# Designing an antibody against a Myxococcales Roadblock/LC7 protein

The target is a Roadblock/LC7 domain-containing protein from a Myxococcales bacterium.

Target sequence: MSLDSTLAEFMSAGSGILGVALMDGDGIPIAETTQPEAGALLPEGEMSTLAVEFERVLGEADKAADAVVGGPLRETQIFMARFSLFFTRVADGLTLVVALEPNGNLGKARYLIRRKILDIREEIEVPQQLIAD

Starting antibody Fv, numbered sequentially along each chain: VH: QVQLQQPGSELVRPGASVKLSCKASGYTSTSRLFHWVKQRPGQGLEWIGNIFQDFKYTNYNEKFKRKATLTVDTSSNTAYMELSSLTSEDSAVYFCTVTPIDYWGQGTSVTVSS VL: DVVMTQTPLSLPVSLGDQASISCRSSQSRLDAFGEYNLHWYLQKPGQSPKLLIYKVSNRASGVPDRFSGSGSGTDFTLKISRVEAEDLGVYFCSQRTFSSVTFGGGTKLEIK

Predicted starting complex, target first:
């Protein structure tokens, strides 16, 4: 399984998803994909600008979580007028970002995120004998 | 099973560069995160860095940023590490492995000889 | 940034003895799922490292149940309940993120 094909499955699910990306712990995109029409709603039609701008906010939220001994952030949802963002930790140092149009199906988006998180974690963190062939 | 093929040894001169290879087989995915690890004789393991096969995404241990350059050839499923400006401190076995770091190549023994 | 410290550096044993190896990290790396990405490897002489234990306490495929791992926070332990000749070698702990890997300094398990 490739990360590109995993991200593409989000886009084919047809739930108002504008784009999806995987970002490292510094907000640098590892992989991303967007709908062709995302340019009307996303800055430059790309996920990378969103990740860079919101990494600072997530960093402050992580500090607050640490200060209250809540452990690392697992997910963050931000609802804005033009689109919404879902940031979900996949592994230590790896975050999945999903952009959803304002009237998108929130429940389906959250379900797809949960399912795909499990797939990615299994590939990264489970010994090869469970993944090979 | 994934297999990682590395050449057994390389003999190189001080000041030169060497390019080590790691060929992955037995795996159909192109989304591999290759890691390189250094081990000097009788010493521990040092992580050098990693490279993601499809996106040329790389990370380096700060200690090796000026020493190592990681590349990958997706068409041949082969990761490469170039070590530059070789000194005797670079004489070591260099392993490649892939996430989740459960299968390792047999290592390439690099000897820097004046 | 994480420093992994293993003790002891050398562990002489008789066959059949219990063995205990400690790994301490400079900071706690609890992930967002409540797990530690703390792993143990065995490197036999002339061989590549092999995975023994992943995520603190899970034995890799084919690893005998005489190996067990435990710990939390910054303190982790590998135990061998009854050492056999095939267990001799150097044990490494490791902690990783997607973009960084750190190894402990190693513990040599050897016969007295």
């Amino acid at each position: 399984m490739s990360l590109d094909s995993t991200l593409a499955e989000f886009m084919s699910a047809g739930s108002g998803i504008l784009g999806v990306a995987l970002m490292d712990g510094d907000g640098i995109p590892i992989a991303e994909t967007t709908q062709p029409e995302a340019g009307a709603l996303l800055p430059e039609g790309e996920m990378s600008t969103l990740a860079v701008e919101f990494e600072r906010v997530l960093g402050e939220a992580d500090k607050a979580a640490d200060a209250v001994v809540g452990g690392p952030l697992r997910e963050t949802q931000i609802f804005m007028a033009r689109f919404s963002l879902f940031f979900t930790r996949v592994a230590d140092g790896l975050t999945l970002v999903v952009a959803l149009e304002p009237n998108g199906n929130l429940g389906k988006a959250r379900y797809l995120i949960r399912r795909k998180i499990l797939d990615i974690r299994e590939e990264i963190e489970v010994p090869q004998q469970l993944i090979a062939d | 099973q994934v297999q990682l093929q590395q050449p057994g040894s390389e003999l190189v001169r001080p000041g030169a560069s060497v390019k080590l290879s790691c060929k992955a087989s037995g795996y159909t995915s192109t989304s591999r995160l290759f890691h390189w690890v250094k081990q000097r004789p009788g010493q521990g393991l040092e992580w050098i860095g990693n490279i993601f096969q499809d996106f040329k995404y790389t990370n380096y241990n700060e200690k090796f940023k000026r020493k190592a350059t990681l590349t990958v050839d997706t068409s041949s499923n082969t990761a490469y590490m170039e070590l530059s400006s070789l000194t005797s401190e670079d004489s070591a076995v260099y392993f490649c492995t892939v996430t989740p770091i459960d299968y390792w190549g047999q290592g390439t023994s690099v000897t820097v000889s004046s | 940034d994480v420093v992994m410290t293993q003790t002891p550096l050398s562990l002489p044993v008789s066959l059949g003895d219990q063995a205990s190896i400690s790994c301490r990290s400079s900071q706690s790396r609890l992930d967002a799922f409540g797990e530690y990405n703390l792993h143990w490897y065995l490197q036999k002489p002339g061989q590549s490292p092999k995975l023994l234990i992943y995520k603190v306490s899970n034995r890799a495929s084919g690893v005998p149940d005489r190996f067990s791992g435990s710990g939390s926070g910054t303190d982790f332990t590998l135990k061998i309940s009854r050492v056999e000749a095939e267990d001799l070698g150097v044990y490494f702990c490791s902690q990783r993120t997607f973009s960084s890997v750190t190894f402990g300094g190693g513990t040599k398990l050897e016969i007295k």

All structures here are computed, and every binding outcome is a prediction drawn from a modeled interface, not a measurement.

## The heavy-chain loops

What happens when heavy-chain Y57N, in CDR-H2, is combined with heavy-chain Y103H, in CDR-H3? The mutant is a poorer predicted binder than the starting design, which remains the reference, our best design so far. The tyrosine at 57 hydrogen-bonds to target D24 and rests against D24 and I30, whereas the shorter asparagine keeps only I30. Neither residue at 103 makes steady contact. Losing D24 is a plausible cause, though the substitutions are not tested separately.

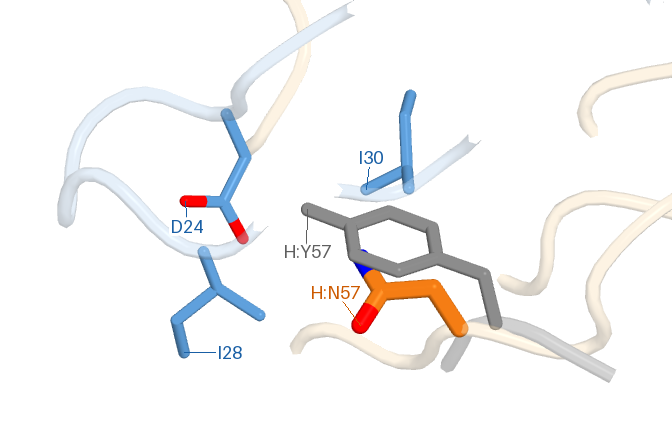
Heavy-chain Y57N near target D24, I28 and I30, with the old side chain gray, the new one orange and target residues blue. Throughout, dashed lines are the polar contacts of just the one model drawn; some don't hold up in repeat predictions, and the text doesn't count them.

## The light-chain loops

How does the design respond to light-chain F33M in CDR-L1 with light-chain F98M in CDR-L3? Predicted binding is greatly reduced, and the complex can no longer be modeled reliably. In the reference, light-chain F33 lies against target R74, R89 and R121, while light-chain F98 meets hydrophobic I30, L94 and I124. Flexible methionines may replace these broad, rigid rings poorly, but either substitution could be responsible.

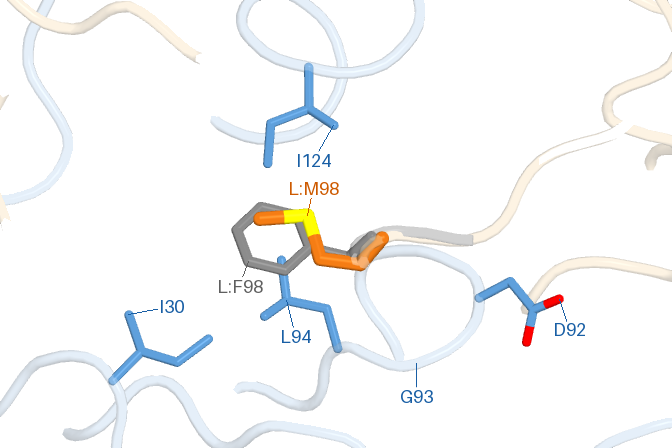
Light-chain F98M with target I30, D92, G93, L94 and I124.

What about light-chain F33K together with light-chain T97K? This is a far poorer predicted binder, with no dependable placement on the target. Light-chain T97 originally touches target D92, which might welcome a lysine. At 33, however, a positive charge would face target arginines, so repulsion is a reasonable, unproven explanation.

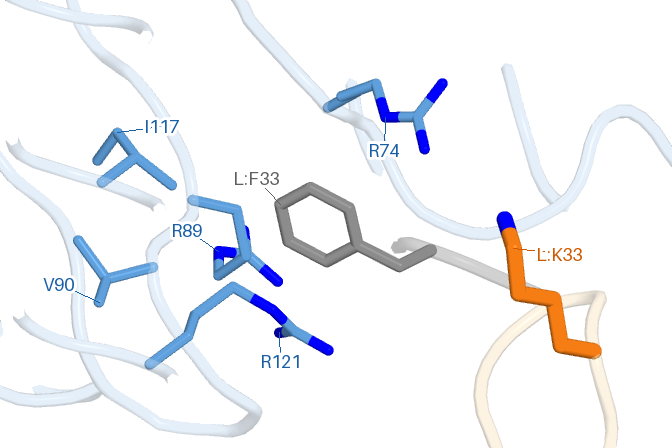
Light-chain F33K, laid onto the reference's pose, with target R74, R89, V90, I117 and R121.

What does light-chain A60F do in CDR-L2? Predicted binding is improved, and this mutant becomes the reference. The alanine has no steady contact, but phenylalanine reaches P127 and Q128 in the target's C-terminal tail. Aromatic rings sit well against proline, which probably helps here. Contacts also shift elsewhere, with heavy-chain Y103 now touching target L130.

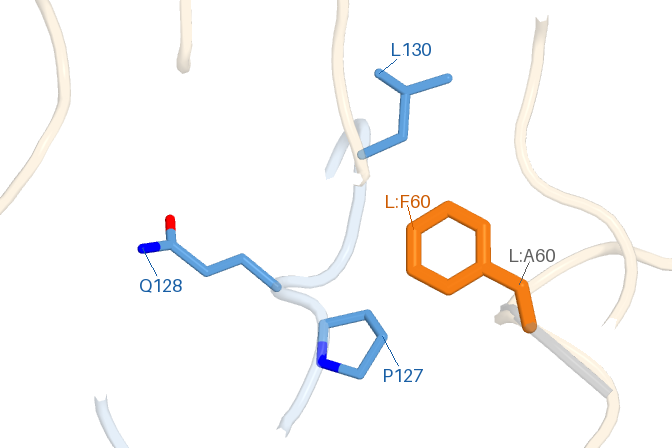
Light-chain A60F beside target P127, Q128 and L130.

How does light-chain F98G fare? The mutant is a much poorer predicted binder, and its position on the target becomes uncertain. Besides its hydrophobic contacts, light-chain F98 forms a backbone hydrogen bond with the backbone of target D92. Glycine could in principle keep that bond, but it removes the ring and may loosen the loop. This lone substitution suggests that the phenylalanine is an anchor.

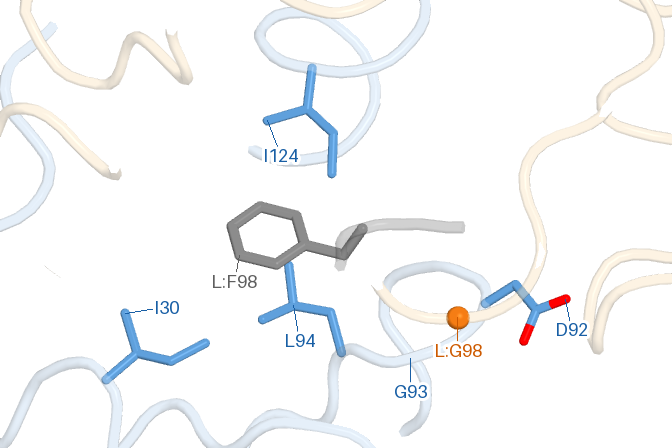
Light-chain F98G, laid onto the reference's pose, with target I30, D92, G93, L94 and I124.

And light-chain D31F, in CDR-L1? Predicted binding is sharply reduced, leaving no trustworthy model of the complex. In the current reference the aspartate sits near the like-charged target E125, which does not explain the result. It forms a salt bridge with target R121 in the starting model, however, so a bulky, uncharged ring may suit this basic neighborhood badly.

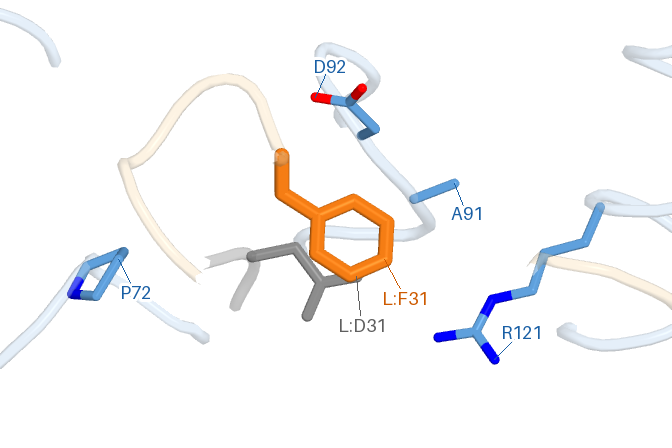
Light-chain D31F with target P72, A91, D92 and R121.

## Around the target's N-terminus

What comes of pairing heavy-chain S31D in CDR-H1 with heavy-chain F55L in CDR-H2? Predicted binding is essentially unchanged, and the reference stays. Like the serine, aspartate touches target S2 and hydrogen-bonds to the L3 backbone. It adds a bond to the D4 backbone but no longer nestles against L3. Leucine at 55 trades target A31 for I30. These exchanges may be individually neutral or may cancel.

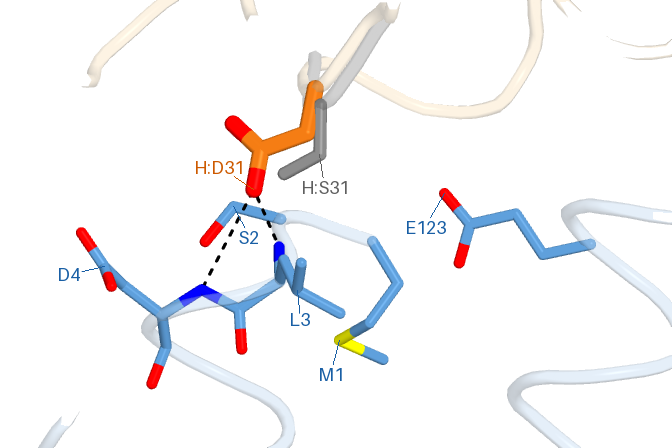
Heavy-chain S31D with target M1, S2, L3, D4 and E123.

## The acidic loop and the arginine patch

What follows from light-chain S99Q, in CDR-L3? The mutant is a better predicted binder and takes over as the reference. Serine makes no steady contact, while the longer glutamine lies against target D24 and hydrogen-bonds to D24, D26 and the G25 backbone. The extra reach probably lets it engage this acidic loop. Next door, light-chain F98 also picks up target G93.

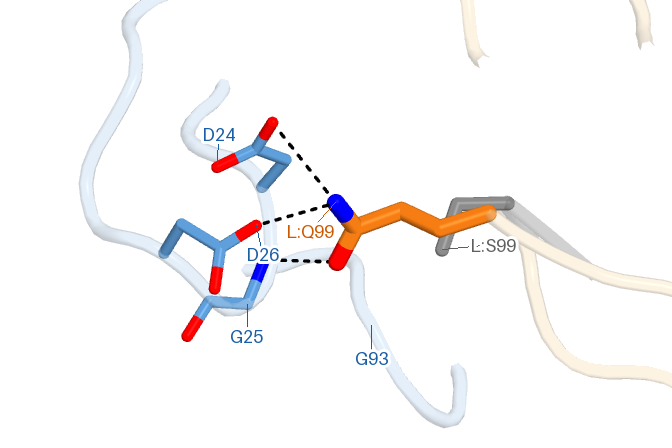
Light-chain S99Q facing target D24, G25, D26 and G93.

How do heavy-chain F52L and light-chain F33Y work together? Predicted binding is improved, and both are carried into the new reference. Leucine at 52 keeps target L3 but gives up I30. The phenylalanine at 33, which by now touches target I117 and R121, gives way to a tyrosine that contacts R74, R89 and R121 and hydrogen-bonds to the R89 backbone. Keeping a ring while adding a hydroxyl makes chemical sense here, although neither substitution can be credited alone.

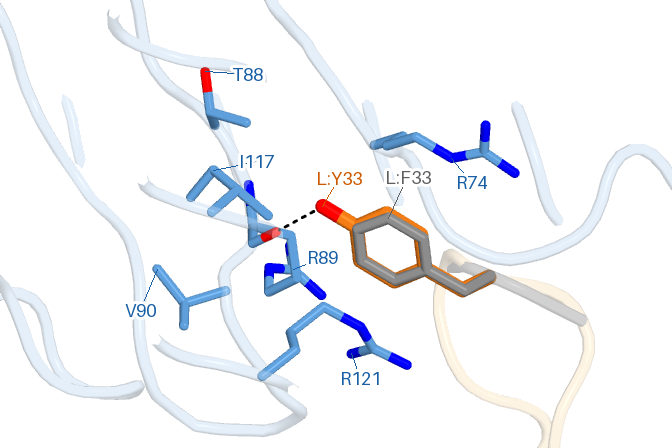
Light-chain F33Y among target R74, T88, R89, V90, I117 and R121.

What is the effect of light-chain A32E, in CDR-L1? Predicted binding is greatly reduced. Alanine fits against target P72, R74 and R89, with a backbone hydrogen bond to R74. Glutamate keeps all of this and adds a salt bridge with R89, so the contacts do not explain the drop. Crowding, or the cost of stripping water from a charge, may outweigh the new pairing.

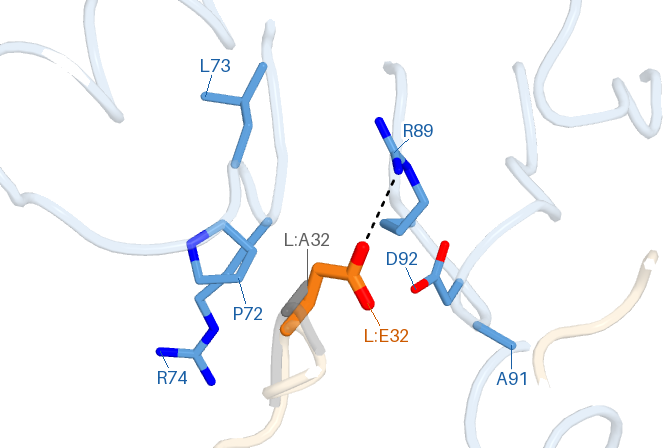
Light-chain A32E with target P72, L73, R74, R89, A91 and D92.

What does light-chain Q99K bring? It is a poorer predicted binder. Lysine forms salt bridges with target D24 and D26 in place of glutamine's hydrogen bonds, and the bond to the G25 backbone disappears. Opposite charges evidently do not guarantee a gain, perhaps because lysine is costly to bury.

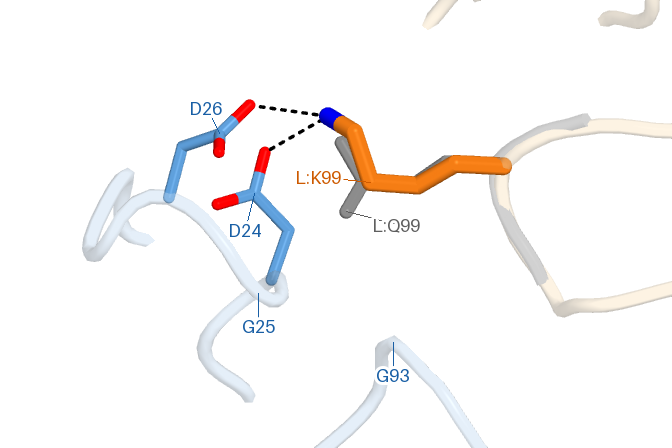
Light-chain Q99K near target D24, G25, D26 and G93.

And if light-chain Q99S restores the original residue? Predicted binding is reduced. Glutamine's contacts with target D24, G25 and D26 vanish, and serine makes no lasting replacement. This agrees with the earlier comparison and suggests that reach matters.

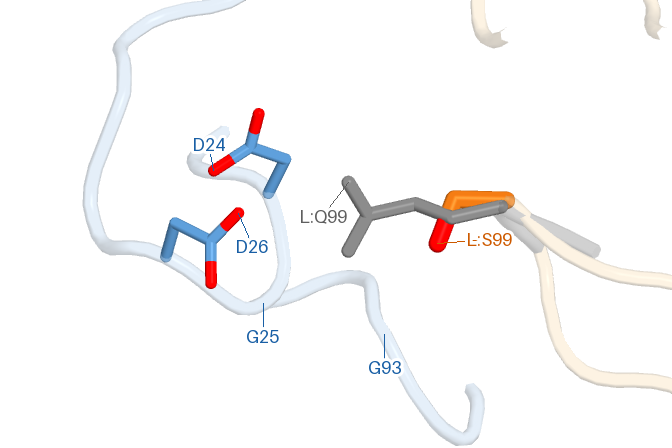
Light-chain Q99S near target D24, G25, D26 and G93.

How does heavy-chain F55I with heavy-chain Y57R compare? This mutant is a poorer predicted binder. The phenylalanine spans target L3, D4, I30 and A31, whereas isoleucine touches only I30. Arginine swaps tyrosine's hydrogen bond to D24 and contact with I30 for salt bridges to D24 and D26 and contact with I28. Meanwhile, light-chain Q99 loses its bond to D24. Reduced aromatic coverage or competition for D24 could each contribute.

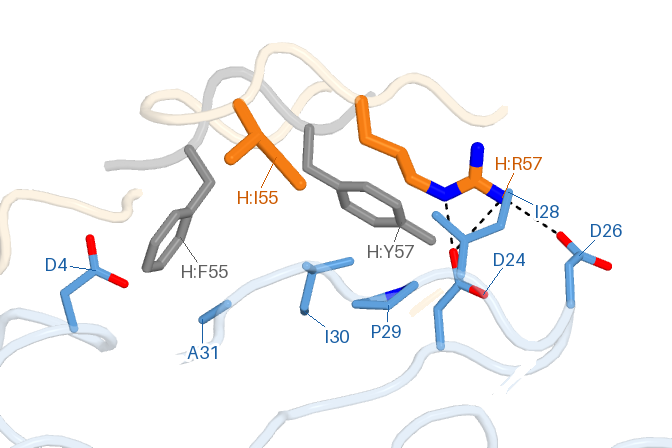
Heavy-chain Y57R and F55I with target D4, D24, D26, I28, P29, I30 and A31.

Where does light-chain Q99M leave the design? Predicted binding is about the same, and the reference keeps glutamine. Methionine loses the hydrogen bonds but lies against target D24 and G25. Taken with serine and lysine, this suggests that a long, uncharged side chain matters more here than any particular hydrogen bond.

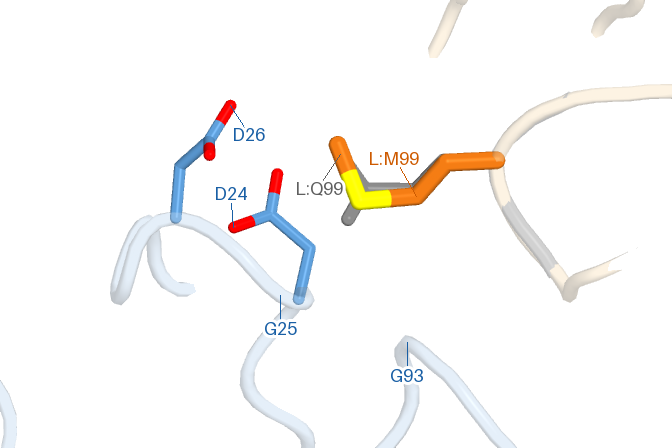
Light-chain Q99M near target D24, G25, D26 and G93.

## The target's C-terminal tail

What happens with heavy-chain D102Y, in CDR-H3? Predicted binding is reduced. Aspartate touches target P127 and hydrogen-bonds to the Q128 backbone, while tyrosine merely rests against Q128. Heavy-chain Y103 also loses its own bond to that backbone, and both it and light-chain S61 lose target L130. The larger ring probably disturbs how the tail is held.

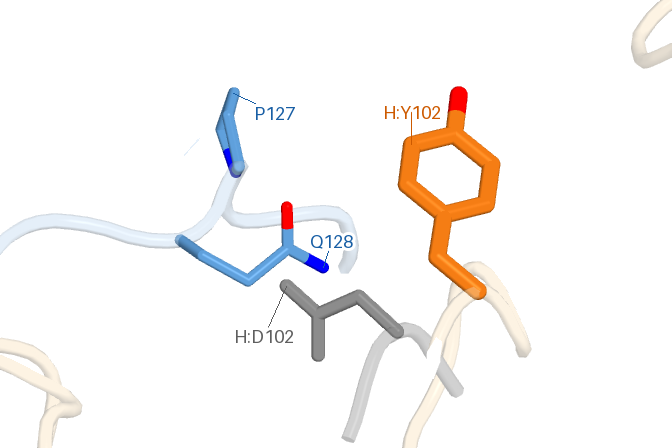
Heavy-chain D102Y beside target P127 and Q128.

## What this target wants

The best design carries heavy-chain F52L and light-chain F33Y, A60F and S99Q. It is a far better predicted binder than the start, with a confidently modeled interface.

Final sequence: VH: QVQLQQPGSELVRPGASVKLSCKASGYTSTSRLFHWVKQRPGQGLEWIGNILQDFKYTNYNEKFKRKATLTVDTSSNTAYMELSSLTSEDSAVYFCTVTPIDYWGQGTSVTVSS VL: DVVMTQTPLSLPVSLGDQASISCRSSQSRLDAYGEYNLHWYLQKPGQSPKLLIYKVSNRFSGVPDRFSGSGSGTDFTLKISRVEAEDLGVYFCSQRTFQSVTFGGGTKLEIK

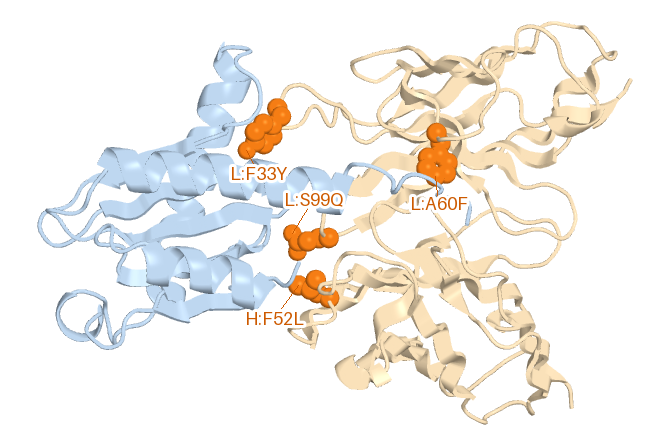
The final complex, with the target pale blue, the binder pale orange and side chains that differ from the start shown as orange spheres.

The predictions favor aromatic rings at light-chain 98, against target I30 and L94, and at light-chain 60, against target P127. Around target R74, R89 and R121, they favor light-chain D31, a small residue at light-chain 32 and a ring at light-chain 33. The target's D24–D26 loop suits a long, neutral side chain at light-chain 99, either glutamine or methionine.

Heavy-chain D102 is worth keeping for its hold on the tail's backbone. So, more tentatively, is heavy-chain Y57, whose replacements come only in double mutants.

The predictions argue against removing the ring at light-chain 98, putting bulky aromatics at light-chain 31 or heavy-chain 102, and adding charge simply because an opposite charge is near. The mutants that place new salt bridges at light-chain 32, light-chain 99 or heavy-chain 57 are all poorer predicted binders.